# Reshaping a nanobody against the phosphocarrier protein HPr

The starting design was a 124-residue nanobody set against a largely helical face of the phosphocarrier protein HPr from Eubacteriales. Every structure and effect here was predicted by computer, and no binding was measured.

Target: MVKQEIVVNNQSGLHARPANEFVKMAAHYPCKVTLAKGSKNYNGKSIVSVLSACVKCGSSIEIVCDGEQEEEALRDLVQAVKSGLGE

Starting design: QVQLQESGGGLVQAGGSLRLSCAASGRTFIISDMGWFRQAPGKEREFVAAVRVSDGKLYYADSVKGRFTISRDNAKNTVFLQMNSLKPEDTAVYYCAGIVRRSRGGIFYQEFYWGKGTQVTVSS

Structure prediction before any mutation:
């Protein structure tokens, strides 16, 4: 299990289109992907779960990857978020 | 390939209730999730609530949790949003969404189908 805390800086946060990019990338990996915000955990491979986290610009989240290719998944997801998820 | 039609919007006083309905037609068997988004003037469309078709699991935005209830009539491909304890901040156009998981070249992604929207206005 690997994890990293990150601030989401794109203007829309993890709303419809950026959330779709996150979920699309997470779905490439066999490991479990969890998005943690506050005291709650969200399934990073489920679009409605990610949307329900209501991650806005400036929010702090933790990305947790657990399983096969967990390090590659974390690296790619963190880079995608840092790059703005297409924004 | 999927058409969505909302109904049930209107004008209501703060503290009041409304029930929104959304009927899906067309290729409804491809829908993985159904739900509601809303958009206030000058703001981005935001998530409200959804149901996963496969297992009935429910998802809510924190801002509506405890006040709104989503439900689904499986037989008719219809979802409902019961909105209680309405606030002026809930004023928006409410859009029904059908979400479809797609694959292109081995890459999975989500495609959104949108209704035309129904206006909800909550007066103080």
């Amino acid at each position: 299990m690997v994890k990293q805390e990150i601030v989401v800086n794109n203007q829309s946060g993890l709303h419809a289109r950026p959330a779709n990019e996150f979920v699309k990338m997470a779905a490439h990996y066999p490991c479990k992907v969890t998005l943690a915000k506050g005291s709650k955990n969200y399934n990073g491979k489920s679009i409605v779960s990610v949307l329900s986290a209501c991650v806005k610009c400036g929010s702090s989240i933790e990305i947790v990857c657990d399983g096969e290719q967990e390090e590659e998944a974390l690296r790619d997801l963190v880079q995608a978020v840092k790059s703005g998820l297409g924004e | 390939q999927v058409q969505l039609q909302e109904s049930g919007g209107g004008l209501v006083q703060a503290g009041g209730s409304l029930r929104l309905s959304c009927a899906a037609s067309g290729r409804t068997f491809i829908i993985s999730d159904m739900g509601w988004f809303r958009q206030a003037p000058g703001k981005e469309r935001e998530f409200v609530a959804a149901v996963r078709v496969s297992d009935g699991k429910l998802y809510y935005a924190d801002s509506v949790k405890g006040r709104f209830t989503i439900s689904r009539d499986n037989a008719k491909n219809t979802v409902f949003l019961q909105m209680n304890s309405l606030k002026p901040e809930d004023t928006a156009v409410y859009y029904c969404a059908g979400i479809v998981r797609r694959s292109r070249g081995g890459i999975f992604y989500q495609e959104f189908y949108w209704g035309k929207g129904t206006q909800v206005t909550v007066s103080s």

Numbering is sequential along each chain, not by an antibody scheme. The binder's Asp33, Ala50 and Tyr59 surrounded target Val48, while its framework residues Phe37 and Phe47 covered Leu51. CDR3 lay across target Ile47 and the helix bearing Asn20 and Lys24. Binder Glu44, Arg52 and Asp62 made polar contacts with target Ser12, Ser46 and Lys40, respectively.

Each step modified the running best, and only predicted improvements were carried forward.

## Step 1

Asp33→Met, Gln110→Leu and Phe112→Tyr replaced residues touching target Val48, Asn20 and Ile47. Once these changes were made, the binder was predicted to grip far more loosely than the starting design. No reliable pose emerged to show why.

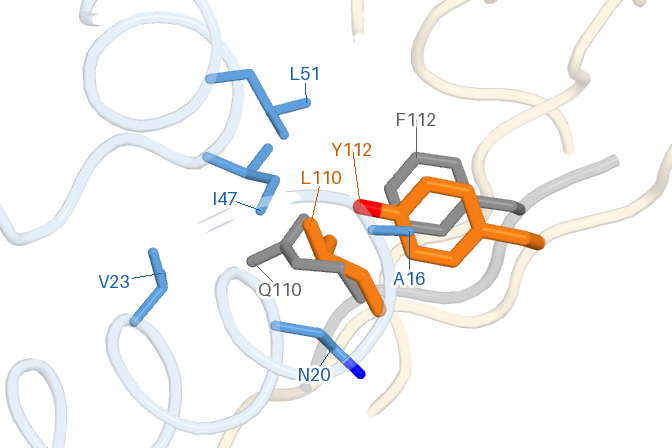
Gln110→Leu and Phe112→Tyr near target Asn20 and Ile47, with old side chains gray, new ones orange and target residues blue. Only one of the repeated predictions is pictured each time, with dashes for its possible hydrogen bonds; the text follows the consensus of the predictions, so the two can differ.

## Step 2

Asp33→Ser and Tyr59→Ala shortened side chains against target Val48, and Ile99→Leu altered a contact with Ile47. The short version: far worse predicted binding. The pose was uncertain, but alanine probably could not replace a ring that also covered target Ser49 and Ser52.

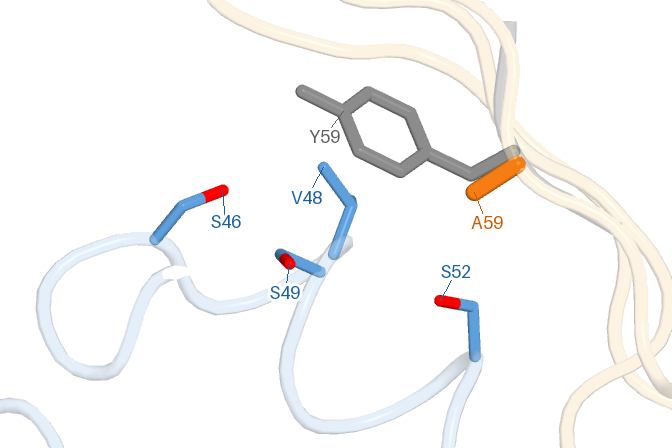
Tyr59→Ala laid onto the earlier pose, beside target Val48, Ser49 and Ser52.

## Step 3

Ile107→Phe and Tyr109→Asn changed neighbors of target Lys24, and Phe112→Tyr one of Ile47. This set is worth a look because it hardly moved predicted binding. Phe107 touched only target His28, Asn109 still met Lys24, and Tyr112 traded Ile47 for a hydrogen bond to Asn20. Gains and losses may have cancelled.

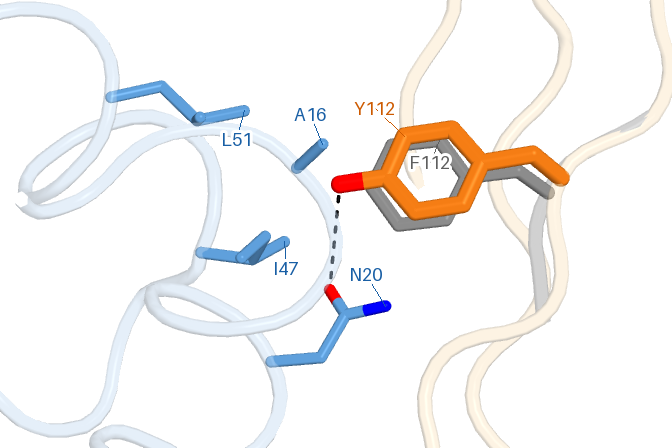
Phe112→Tyr among target Ala16, Asn20, Ile47 and Leu51.

## Step 4

Ser103→Trp enlarged a residue with no steady contact, and Gln110→Ile replaced one touching target Asn20 and Ile47. With both made, the modelled grip was tighter, and this became the running best.

Trp103 reached target Ala27 and His28, while Ile110 lay against Asn20, Val23, Lys24 and Ile47. Burying more nonpolar surface along the helix probably outweighed binder Ile107 losing Lys24, though the credit cannot be divided between the changes.

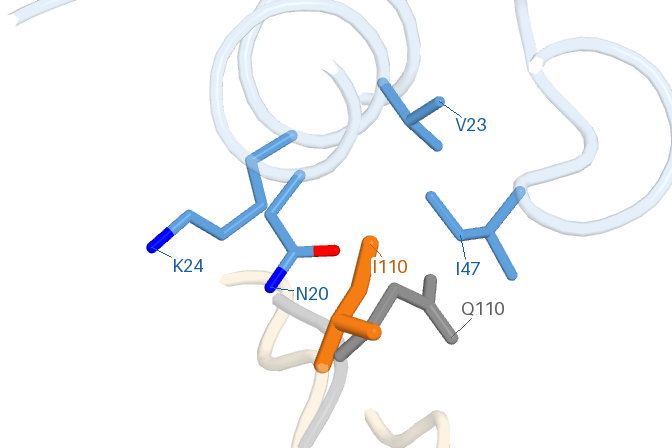
Gln110→Ile beside target Asn20, Val23, Lys24 and Ile47.

## Step 5

Trp103→Leu and Phe108→Pro removed rings lying over target Ala27 and, respectively, His28 and Lys24. In short, predicted binding was worse. Leu103 made no steady contact and Pro108 kept only Ala27, although binder Ile99 gained Ile47. Thinner coverage of the helix, or proline's constraint on the loop, could explain it.

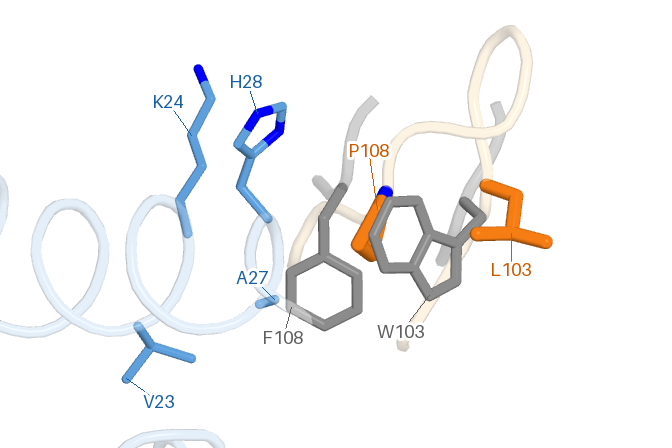
Phe108→Pro and Trp103→Leu near target Lys24, Ala27 and His28.

## Step 6

Phe108→Tyr, Ile110→Phe and Phe112→Leu altered a row of contacts running from target Ala27 past Asn20 to Leu51. The trio deserves a look because it greatly impaired predicted binding. No dependable pose was found; since all three stayed largely hydrophobic, shape may have been the problem.

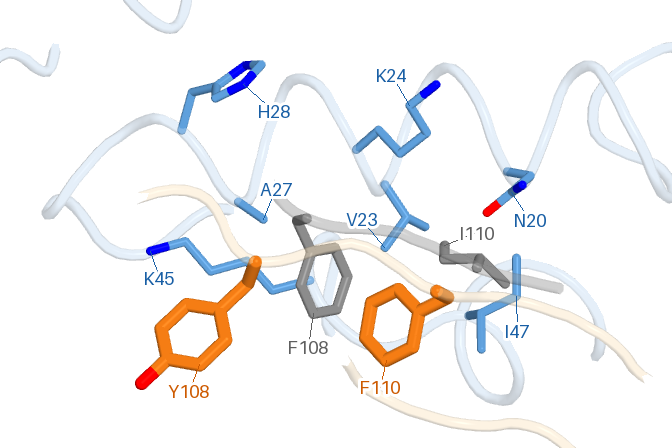
Ile110→Phe and Phe108→Tyr near target Asn20, Val23, Lys24 and Ala27.

## Step 7

Asp33→Gly removed a side chain from target Val48, and Phe108→Asp replaced the ring on Lys24 and Ala27. Once they were made, the predicted grip was far looser. The binder could not be placed with confidence, but a cavity beside valine or a carboxylate against alanine could each be costly.

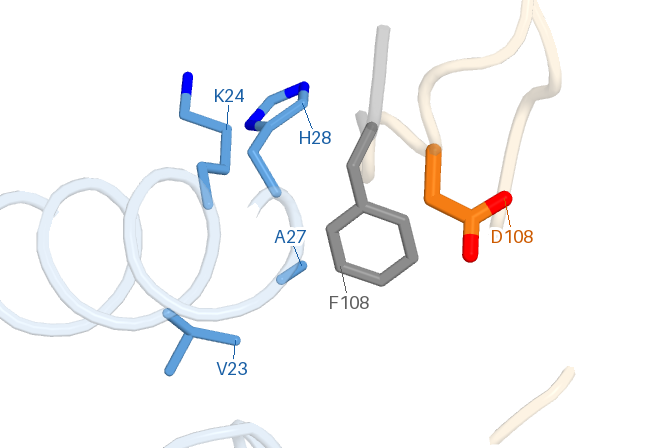
Phe108→Asp laid onto the earlier pose, near target Lys24 and Ala27.

## Step 8

Arg52→Glu reversed a charge that by now had no steady partner. Ile107→Thr changed a residue grazing target His28, and Phe108→Leu one covering Lys24 and Ala27. The short version: better predicted binding, and a new running best.

Glu52 hydrogen-bonded to target Ser46 and rested against Val48. Thr107 had no steady contact, Leu108 kept only Ala27, and binder Trp103 lost His28. With CDR3 shedding contacts, the glutamate was the likeliest contributor, though it was not tested alone.

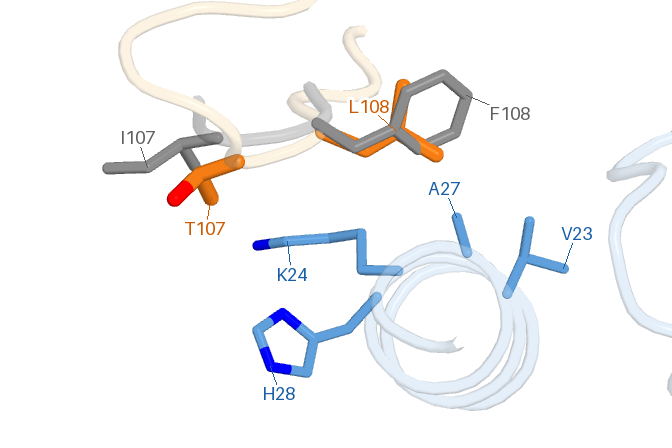
Phe108→Leu and Ile107→Thr near target Lys24, Ala27 and His28.

## Step 9

Ala50→Pro, Ile110→Leu and Phe112→Pro changed residues on target Val48, the Asn20 helix and Leu51, respectively. These merit a look because modelled binding fell sharply. The pose was unresolved; prolines, lacking a backbone amide hydrogen, may have distorted the binder itself.

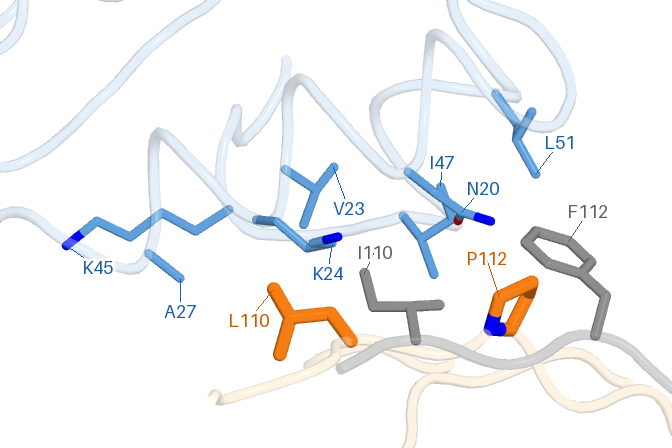
Ile110→Leu and Phe112→Pro near target Asn20, Val23 and Leu51.

## Step 10

Ile99→Thr and Arg101→Tyr altered residues at target Ile47, the first only lightly touching it, and Trp103→Leu a contact with Ala27. With these made, the binder was expected to hold far more loosely. No trustworthy pose remained to single out a cause.

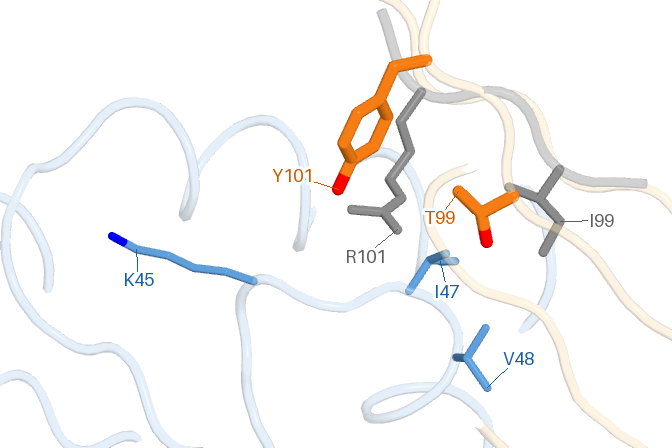
Ile99→Thr and Arg101→Tyr near target Lys45, Ile47 and Val48.

## Step 11

Ser54→Ala and Glu111→Asp changed residues without steady contacts, and Trp103→Phe shrank the ring on target Ala27. In brief, predicted binding was about the same. None of the new residues touched the target steadily, suggesting that the tryptophan's remaining contact contributed little.

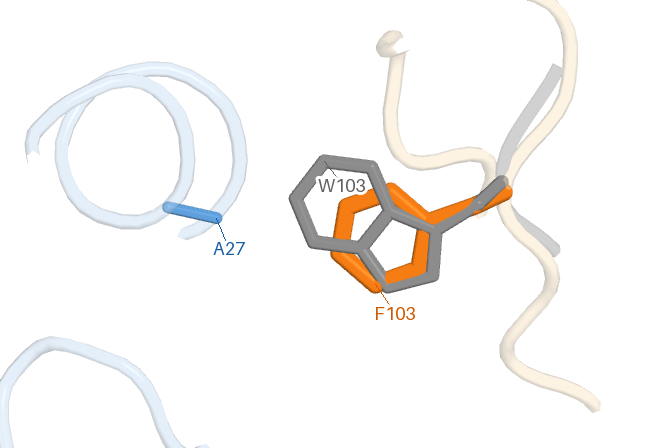
Trp103→Phe near target Ala27.

## Step 12

Asp33→Trp and Tyr59→Ile changed neighbors of target Val48, and Leu108→Tyr one of Ala27. The combination is worth examining because it severely weakened predicted binding. The placement was unreliable, but tryptophan may have crowded the valine while isoleucine offered less cover than tyrosine.

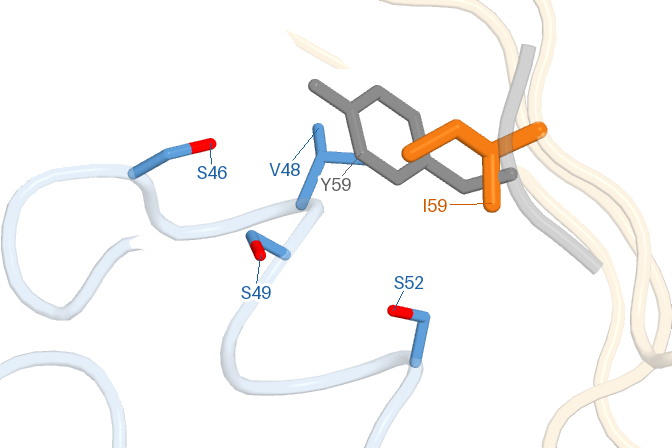
Tyr59→Ile beside target Val48, Ser49 and Ser52.

## Step 13

Glu52→Asp shortened the partner of target Ser46, Tyr59→Val removed the ring over Val48, and Ile99→Leu altered a glancing contact with Ile47. Once they were made, the computed grip was far looser. No convincing pose formed; the shorter side chains at 52 and 59 perhaps fell short of their partners.

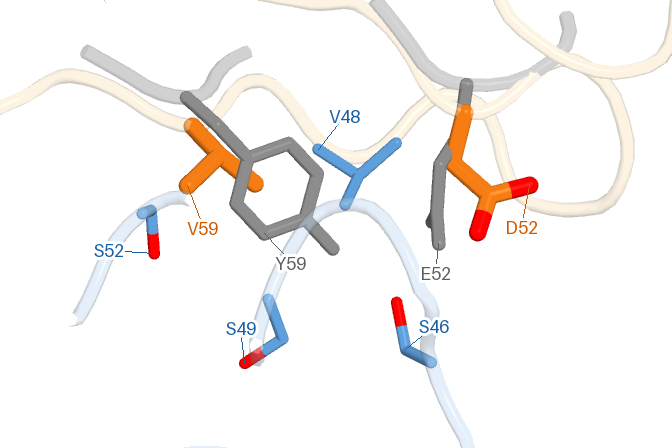
Tyr59→Val and Glu52→Asp near target Ser46, Val48, Ser49 and Ser52.

## Step 14

Ile30→Ser, Val100→Thr and Gly106→Lys put polar side chains at positions with no steady target contact. The short version: better predicted binding, so this became the running best.

Only Lys106 reached the target, just brushing His28, but binder Arg101 gained a hydrogen bond to the backbone of target Lys45. The benefit may have been indirect, through the shape of CDR3; the new residues' own contacts do not explain it.

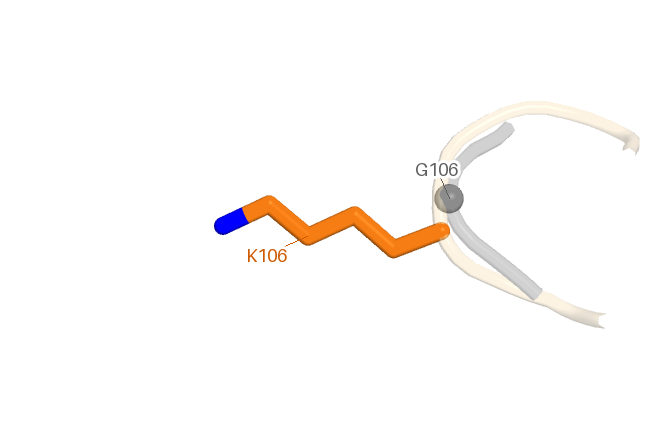
Gly106→Lys, with no target residue close enough to be drawn.

## Step 15

Glu52→Arg replaced the residue on target Ser46 and Val48, and Phe112→Trp enlarged the ring among Ala16, Ile47 and Leu51. This pair repays a look because it greatly reduced predicted binding.

Arg52 only skimmed target Asn43 and Ser46. Trp112 kept Ile47 and Leu51 and hydrogen-bonded to Asn20, but binder Ile110 lost its backbone hydrogen bond to that asparagine. Losing the glutamate's hold, shifting CDR3, or both could have been responsible.

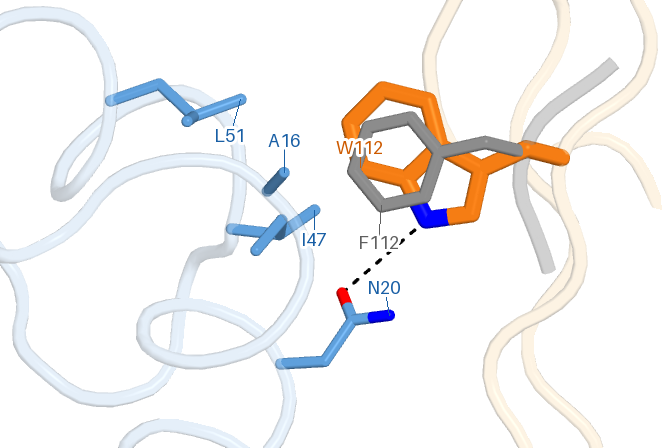
Phe112→Trp among target Ala16, Asn20, Ile47 and Leu51.

## Step 16

Asp33→Asn, Glu52→Leu and Tyr59→Phe all changed residues around target Val48, including the partner of Ser46. With these made, the predicted hold was far weaker. Asn33 and Phe59 kept their predecessors' contacts, whereas Leu52 had no steady ones. The missing hydrogen bond is an obvious suspect, although both negative charges and the tyrosine hydroxyl also went.

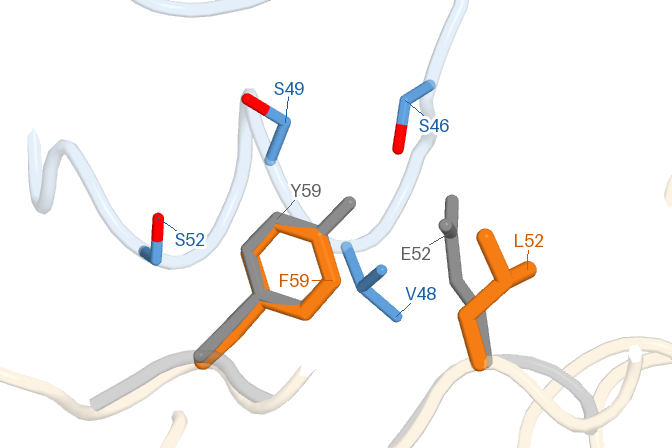
Tyr59→Phe and Glu52→Leu near target Ser46, Val48, Ser49 and Ser52.

## Step 17

Asp33→His changed a contact with target Val48, and Ile99→Val one with Ile47. In short, modelled binding was far worse.

His33 still met Val48, but Val99 scarcely reached Ile47. Binder Glu52 lost Ser46 and Val48, and Arg101 lost Lys45. Binder Phe47 and Ile110 gained Val48 and Ile47, respectively, which apparently did not make up for the hydrogen bonds.

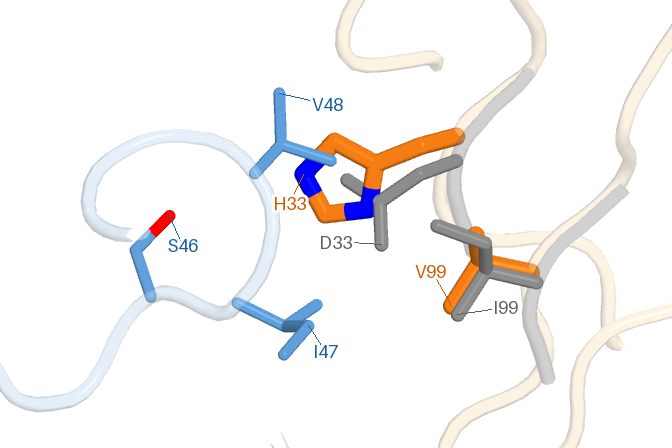
Asp33→His and Ile99→Val near target Ser46, Ile47 and Val48.

## Step 18

Asp33→Leu and Glu52→Thr removed the carboxylates beside target Val48 and Ser46, and Leu108→Glu placed one at Ala27. The set is worth a look because it sharply impaired predicted binding. No pose was secure, but threonine was probably too short for Ser46, and glutamate ill suited to alanine.

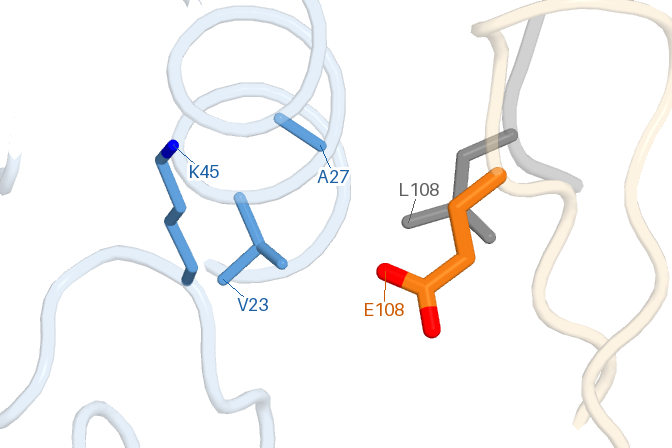
Leu108→Glu laid onto the earlier pose, near target Val23, Ala27 and Lys45.

## Step 19

Ala50→Thr enlarged a residue against target Val48, and Leu108→Ile reshaped one against Ala27. Once both were made, the binder was predicted to grip far more loosely.

Thr50 kept Val48, Ile108 met Lys24 instead of Ala27, and binder Ile110 gained Ile47. As in step 17, binder Glu52 and Arg101 lost their hydrogen bonds, suggesting that extra bulk around Val48 nudged the binder off its seat.

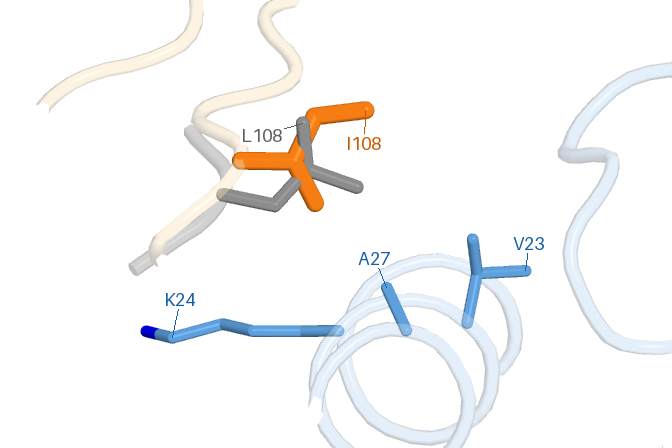
Leu108→Ile near target Val23, Lys24 and Ala27.

## What this target wants

The best design came from step 14, with a confidently modelled interface and far better predicted binding than the start. It carried Ile30→Ser, Arg52→Glu, Val100→Thr, Ser103→Trp, Gly106→Lys, Ile107→Thr, Phe108→Leu and Gln110→Ile.

Final design: QVQLQESGGGLVQAGGSLRLSCAASGRTFSISDMGWFRQAPGKEREFVAAVEVSDGKLYYADSVKGRFTISRDNAKNTVFLQMNSLKPEDTAVYYCAGITRRWRGKTLYIEFYWGKGTQVTVSS

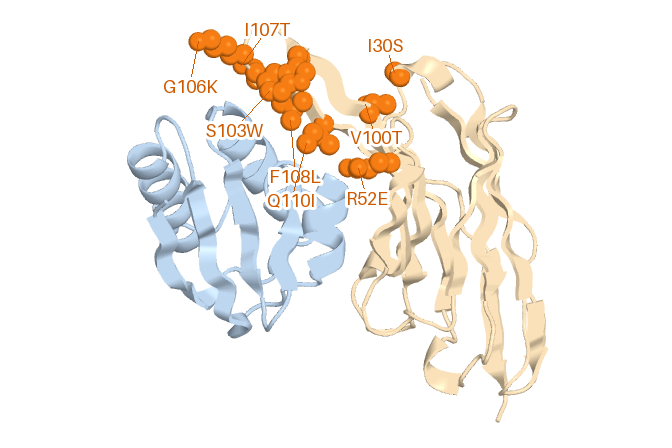
The final complex, with the target pale blue, the binder pale orange and side chains that differ from the start as orange spheres.

The predictions favor a close fit around target Val48, with aspartate at binder position 33, a small alanine at 50, glutamate at 52 reaching Ser46, and tyrosine at 59. Every variant that replaced one of these fared far worse, though always with other changes alongside.

They also favor hydrophobic cover for target Ile47 and Leu51, from binder Phe37, Phe47, Ile99 and Phe112; tyrosine at 112 was tolerated in one early combination. Along the helix they favor isoleucine at binder position 110 against Asn20 and Val23, and leucine at 108 against Ala27, while the tryptophan at 103 appeared replaceable by phenylalanine. At the rim, the favored design paired binder Arg101 with the target's Lys45 backbone, Glu44 with His15, and Asp62 with Lys40.

The modelled results argue against crowding or hollowing out the Val48 site, introducing prolines at contact positions, placing acids against Ala27, or gaining nonpolar contacts at the expense of the hydrogen bonds to target Ser46 and Lys45.